Engineer: The target is a diamine N-acetyltransferase from Actinomycetes. Its site is a mostly helical surface with a hydrophobic patch bordered by charged residues.

Target sequence: MTEAPSPSQRAPRLVEITDDNFDAAVRVQVREDQNRFVAPVLRSLAQAYTNRDTAWPRLLMDGDEAVGFMMLQFDPEEEDPDFQAEIWRLNIDEKHQGKGYGRFAVEGALAEARRRGLSRVTVSWVPGEASPEDFYLGLGFRKTGRVEDSEVIGEIFLD

Starting minibinder: SEEEELEEEIEEEAKLQVKEEEEEEEEEDDDEDDEEKEKKKEEKVKFYKETYRDIVKLLKAPKEKGDTKIYNKIYKEAKKEPRLSKVLDKFDEQ

Co-folded model of the target and the binder:
């Protein structure tokens, strides 16, 4: 018998950014050495509201606590297929790293991509120290062999 | 032009932000060479310039219905950063 968790006790949630959770969202902070790979949440929100048709920003909540932020872009009009459904941002608060929240966030994004009928999601990262490469490869992403603007592009195919 | 003046302010404040961060760090005299240090500095400046530009881009964008509270919160939060606040002061003058 599979135990059914309560939403607030067993699983994090990806929720929309609202007036009520805005302050919590902007307080999500990655480690200082990760800043070069991840835009601040405030910048990401500015990008989301200037790209409203395609941006999908979400706050990762565990119970009442904001533990991370993520944003994807879903742009069916983008001519380059590597940029039609991509992870733009994944910020896990430094106090909550190493606890599986990044995996939950990515899995939620992939579920949303499946709900939209998509077969593939991409992500890109700057190679180097503190790069998120091993994290994405461990989730099943594979390098495409393409580098764009000094970023490595990874991909994952959906069922 | 007003757009050119704003971009100049963005670059100036981004450079000041990086300079102030360098002065606050108690850097070990490490074994990084000068070329590697300069590359890291340039990347930090680029990071702040892009951040400031995206905030300004939002403030220039037409507001969607129901967005005013979030836009105002983004503006107020941005004003808490001294260098970005100077950029926003310049934006507001135009």
């Amino acid at each position: 018998m599979t135990e059914a968790p309560s939403p607030s006790q067993r699983a994090p949630r990806l929720v929309e950014i609202t007036d009520d959770n805005f302050d919590a969202a902007v307080r999500v902070q990655v480690r200082e050495d990760q800043n070069r790979f991840v835009a601040p949440v405030l910048r990401s929100l500015a990008q989301a509201y200037t790209n409203r048709d395609t941006a999908w920003p979400r706050l990762l909540m565990d119970g009442d606590e904001a533990v991370g932020f993520m944003m994807l872009q879903f742009d069916p009009e983008e001519e380059d297929p590597d940029f039609q459904a991509e992870i733009w941002r994944l910020n896990i608060d430094e106090k909550h790293q190493g606890k599986g929240y990044g995996r939950f966030a990515v899995e939620g994004a992939l579920a949303e991509a499946r709900r939209r009928g998509l077969s593939r999601v991409t992500v890109s990262w700057v190679p180097g120290e503190a790069s998120p490469e091993d994290f994405y490869l461990g989730l099943g992403f594979r390098k495409t062999g393409r580098v764009e603007d000094s970023e490595v592009i990874g991909e994952i195919f959906l069922d | 032009s007003e757009e050119e003046e704003l971009e100049e302010e963005i670059e100036e404040e981004a450079k000041l932000q990086v300079k102030e961060e360098e002065e606050e760090e108690e850097e070990e005299d490490d074994d990084e060479d000068d070329e590697e240090k300069e590359k890291k500095k340039e990347e930090k400046v680029k990071f702040y310039k892009e951040t400031y530009r995206d905030i300004v881009k939002l403030l220039k964008a037409p507001k969607e219905k129901g967005d005013t509270k979030i836009y105002n919160k983004i503006y107020k939060e941005a004003k808490k950063e001294p260098r970005l606040s100077k950029v926003l002061d310049k934006f507001d003058e135009q």

Analyst: Binder helix 2 lies against target R43 and Q47, while helix 3 covers target F22, L42, L45 and Y49. All structures and outcomes here come from computation, not measurement.

Engineer: Does D54S+A78L make this a better or a worse binder?

Analyst: A far worse one, by prediction. Binder D54 has a salt bridge to target R43 and a hydrogen bond to Q47; serine keeps neither. Binder L78 reaches target V38 and L42, but the pose shifts and binder E50 also loses target R43. Either swap could be responsible.

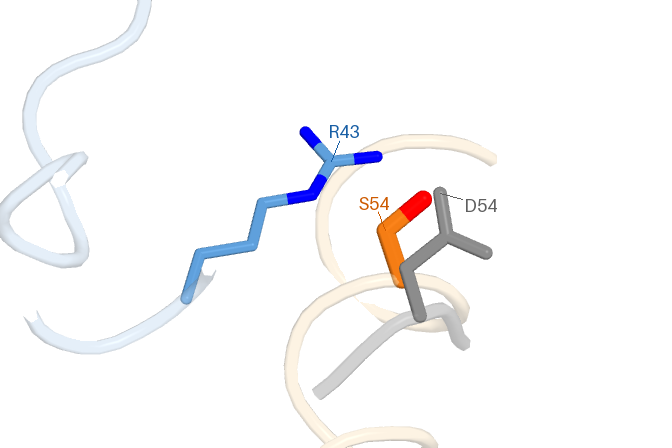
D54S beside target R43, with the old binder overlaid on the new pose, the old side chain gray, the new orange and the target blue. The close-ups each come from a single predicted structure, whose polar contacts are dashed; only those that persist from model to model count as bonds in the text.

Engineer: Would E64D+K73E be a step backward?

Analyst: Yes, predicted binding worsens greatly. Binder E64 only grazes target R52, whereas binder K73 rests on target D19 and F22. The candidate has no reliable pose, so repulsion between the new glutamate and target D19 is only an inference.

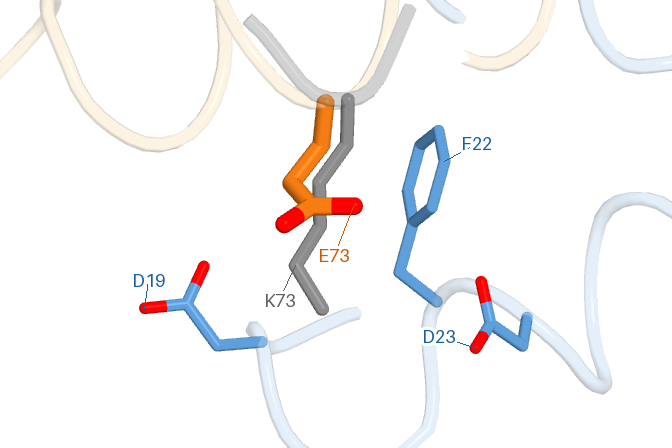
K73E with target D19, F22 and D23.

Engineer: Does E64D+I70E bind less well than the running best?

Analyst: Yes, it is expected to bind far less well. Binder I70 sits against target D19 and Y49, and after these swaps the binder cannot be placed confidently. Glutamate probably suits neither the acidic neighbor nor the ring, though E64D may contribute.

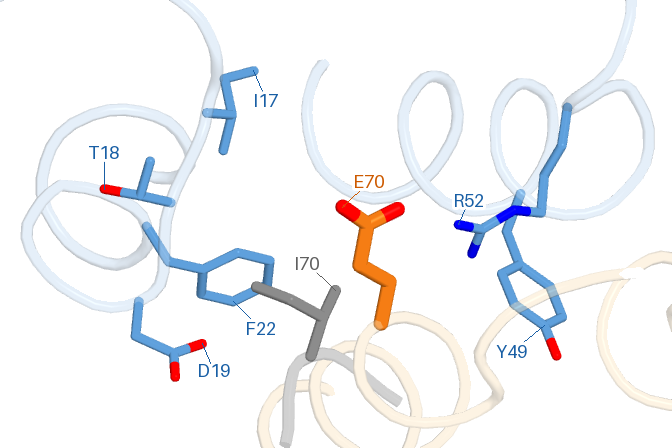
I70E with target T18, D19, F22 and Y49.

Engineer: Is the binder better or worse with K73F+I74W?

Analyst: Far worse, as modelled. Binder I74 fits against target F22, L42 and L45, with binder K73 alongside. No dependable pose emerges with the aromatic pair, which may be too bulky for this patch.

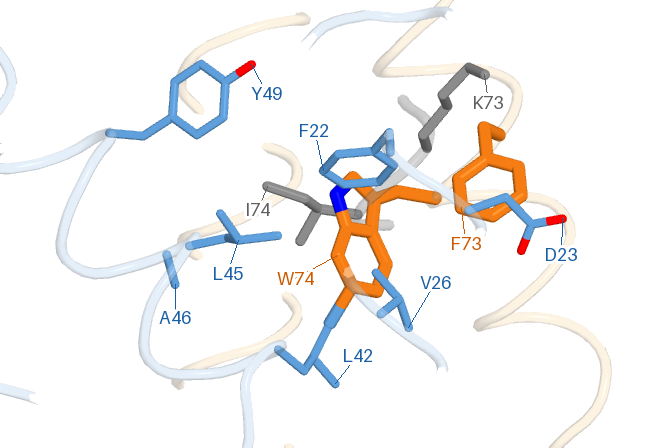
K73F+I74W with target F22, V26, L42, L45 and Y49.

Engineer: Would E43R+I74A set the binder back?

Analyst: Yes, computed binding worsens. Binder E43 pairs with target R36, a salt bridge arginine cannot make. Binder A74 only brushes target F22 and L42 and no longer reaches L45. Both losses plausibly matter.

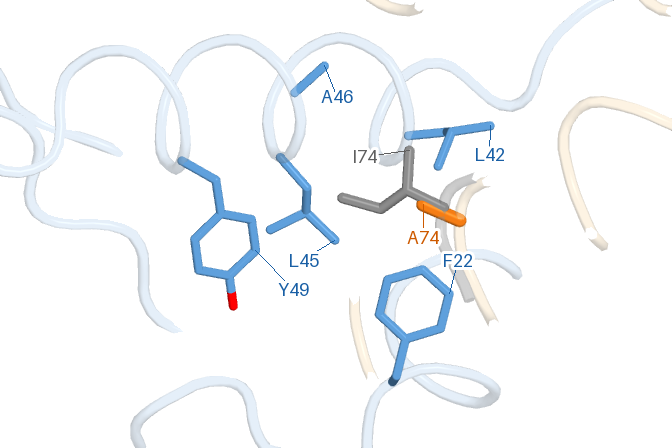
I74A with target F22, L42, L45, A46 and Y49.

Engineer: Does the E50A+I70S candidate bind less well?

Analyst: Yes, far less well in the prediction, with no trustworthy pose. Alanine removes the charge that pairs binder E50 with target R43, and small, polar serine probably covers target Y49 poorly compared with isoleucine.

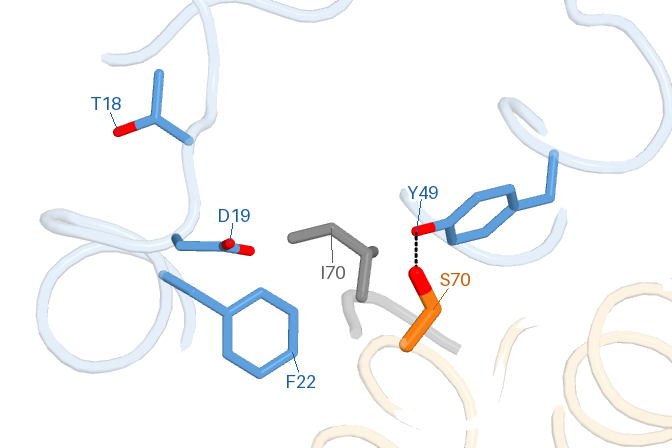
I70S with target T18, D19, F22 and Y49.

Engineer: Does F47V+A78L give a better or a worse binder?

Analyst: A far worse predicted binder. Originally binder F47 leans on target P40 and binder A78 skims target L42; the candidate's placement is uncertain. A78L appears in an earlier setback too, suggesting crowding, but it is not tested alone.

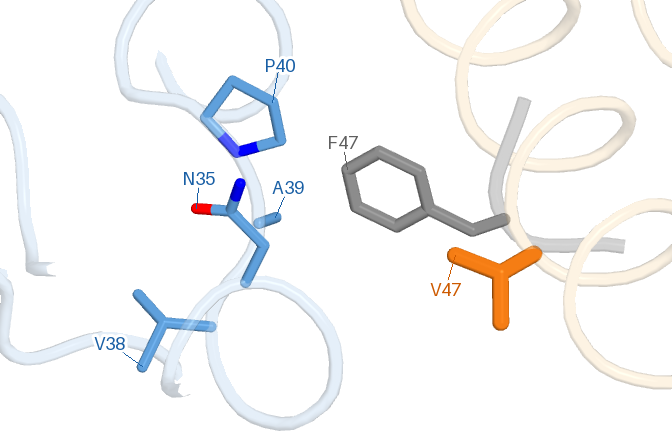
F47V overlaid on the earlier design's pose, with target N35, V38, A39 and P40.

Engineer: Would F47T+D67T be a step backward?

Analyst: No, the prediction is more like standing still. Binder T47 gives up target P40. Binder T67 loses aspartate's salt bridge to target R52 but hydrogen-bonds to Y49, while binder P62 and E64 engage that arginine, perhaps compensating. The starting design remains the running best.

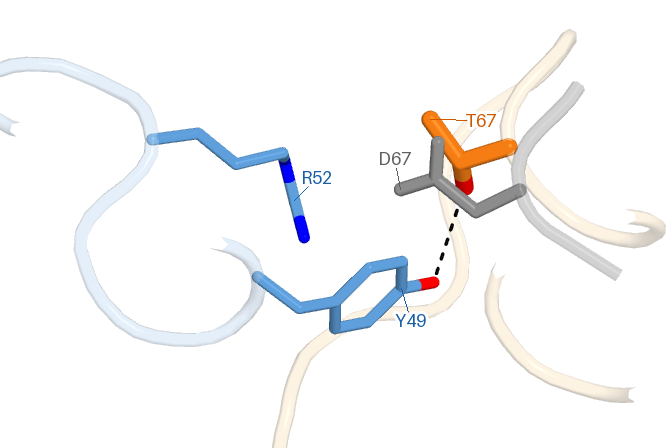
D67T with target Y49 and R52.

Engineer: Does E64R+K65E bind less well than the running best?

Analyst: No, it is predicted to bind better. Where binder E64 hardly meets target R52, arginine lies against it and forms a salt bridge with target D53. Binder position 65 makes no lasting contact either way, so the new bridge is the likelier explanation, though neither swap is isolated. Both carry forward.

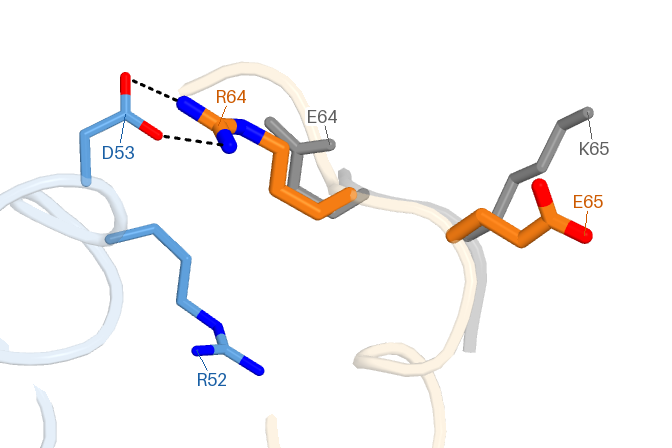
E64R+K65E with target R52 and D53.

Engineer: Is that binder better or worse with T51D+R64E?

Analyst: Far worse, by computation. Binder T51 contacts target V38 and R43, while aspartate only grazes P40 and R43. Binder position 64 trades its bridge to target D53 for one to R52, and binder D54 loses target Q47. The cost may come from both the loop and helix 2.

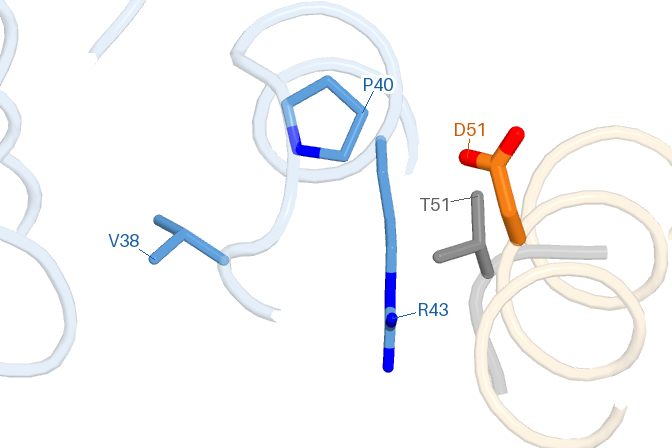
T51D with target V38, P40 and R43.

Engineer: Would F47L+I74E lose ground?

Analyst: Yes, modelled binding worsens sharply, and no convincing pose remains. Binder F47 only brushes target N35 and V38 in the running best. I74E is more suspect, since it would bury a charge where isoleucine meets target F22, L42 and L45.

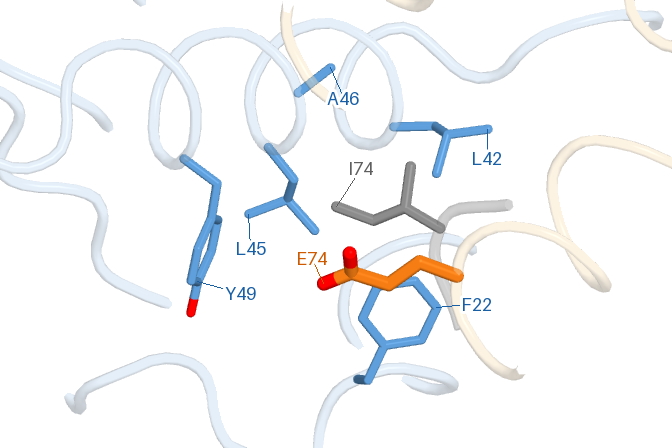
I74E overlaid on the earlier design's pose, with target F22, L42, L45, A46 and Y49.

Engineer: Does the I70A+Y71K candidate bind less well?

Analyst: Yes, far less well, as predicted. Binder I70 spans target T18, F22 and Y49; alanine retains only Y49. Lysine loses binder Y71's packing against target Y49 and the hydrogen bond to its backbone. Binder R64 also loses target D53, suggesting that uncovering the tyrosine loosens its surroundings.

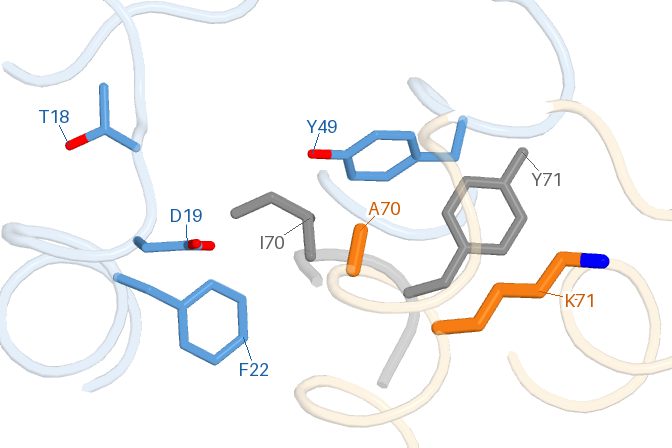
I70A+Y71K with target T18, D19, F22 and Y49.

Engineer: Does Q17L+I70V make a better or a worse binder?

Analyst: A worse one, in the prediction. Binder L17 reaches target F37, where glutamine has no stable partner, and binder V70 keeps target F22 and Y49 but loses T18. The shorter side chain may fit less snugly, but with gains elsewhere, the contacts do not clearly explain the drop.

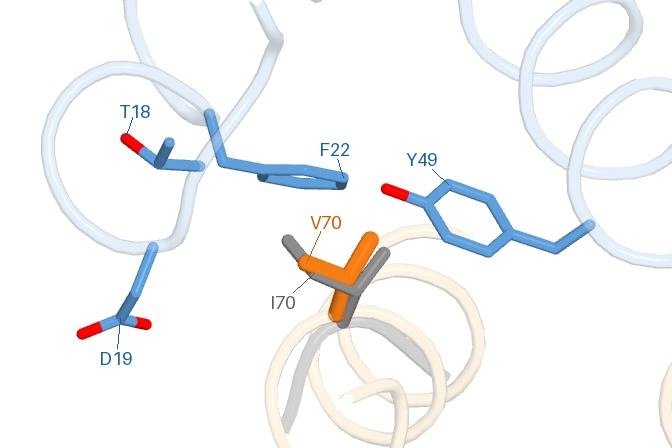
I70V with target T18, D19, F22 and Y49.

Engineer: Would L58A+I70M be a step backward?

Analyst: No, expected binding stays about level. Binder A58 keeps target A46 but loses Y49, while binder M70 covers target F22 and Y49 without T18. New bonds from binder K69 and K73 to target D19 may offset the losses. Neither swap is kept.

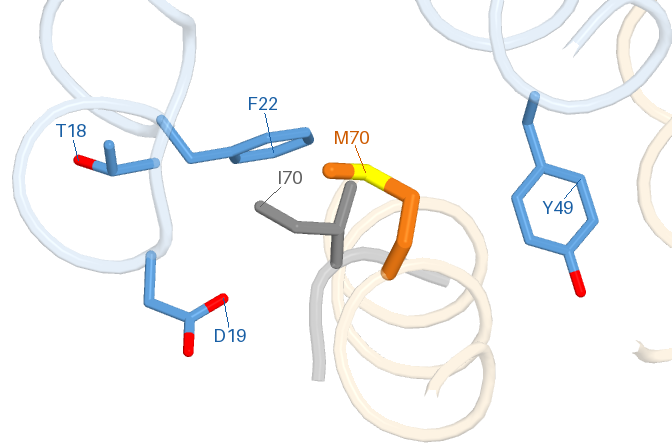
I70M with target T18, D19, F22 and Y49.

Engineer: Does T51E+K73L bind less well than the running best?

Analyst: No, it is modelled to bind better. Binder E51 lies along target R43 but gives up V38; its extra length may suit that arginine better than aspartate does. Binder L73 keeps lysine's contacts with target D19 and F22, plausibly offering the ring a more hydrophobic partner, and binder K69 gains a salt bridge to target D19. Both swaps carry forward, their contributions unseparated.

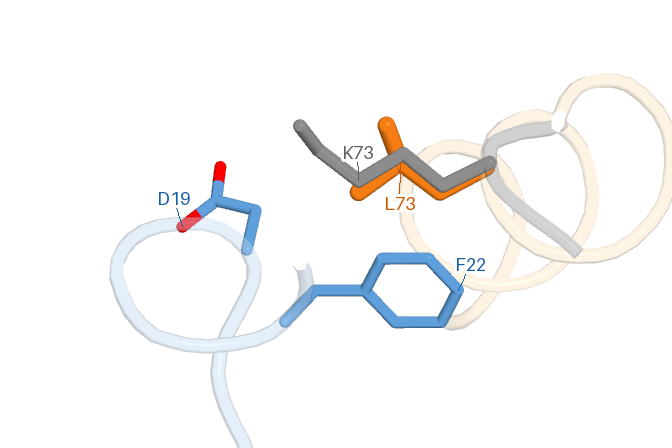
K73L with target D19 and F22.

Engineer: Which design is best overall?

Analyst: The one carrying T51E+E64R+K65E+K73L. It is predicted to bind far better than the start, with a confidently modelled interface.

Its sequence: SEEEELEEEIEEEAKLQVKEEEEEEEEEDDDEDDEEKEKKKEEKVKFYKEEYRDIVKLLKAPKREGDTKIYNLIYKEAKKEPRLSKVLDKFDEQ

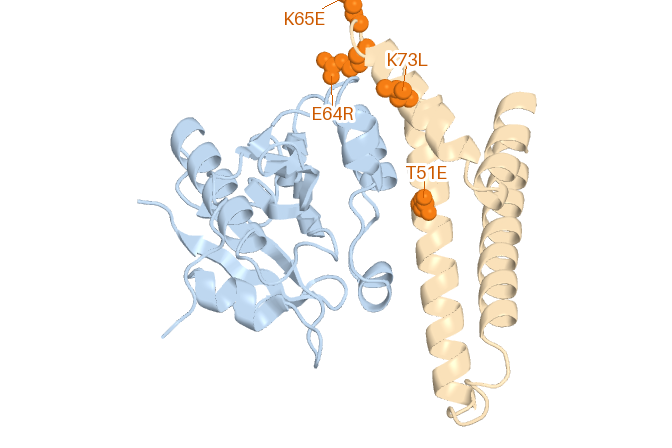
The whole final complex, with the target pale blue, the binder pale orange and side chains that differ from the start as orange spheres.

Engineer: What does this target want from a binder?

Analyst: The predictions favor medium-sized hydrophobic side chains on binder helix 3: isoleucine at 74 against target F22, L42 and L45, isoleucine or perhaps methionine at 70 against target Y49, and leucine at 73 against target F22. Around these they favor complementary charges: binder E50, E51 and D54 by target R43, binder R64 by target D53, and binder K69 by target D19. Binder positions 47, 58 and 67 appear more forgiving.

Because the swaps come in pairs, individual warnings remain inferences. Still, the predictions disfavor acidic side chains at binder positions 70, 73 and 74, shrinking 70 or 74, and large aromatics at both 73 and 74. They also argue against aspartate at 51, leucine at 78, and giving up binder D54 or Y71.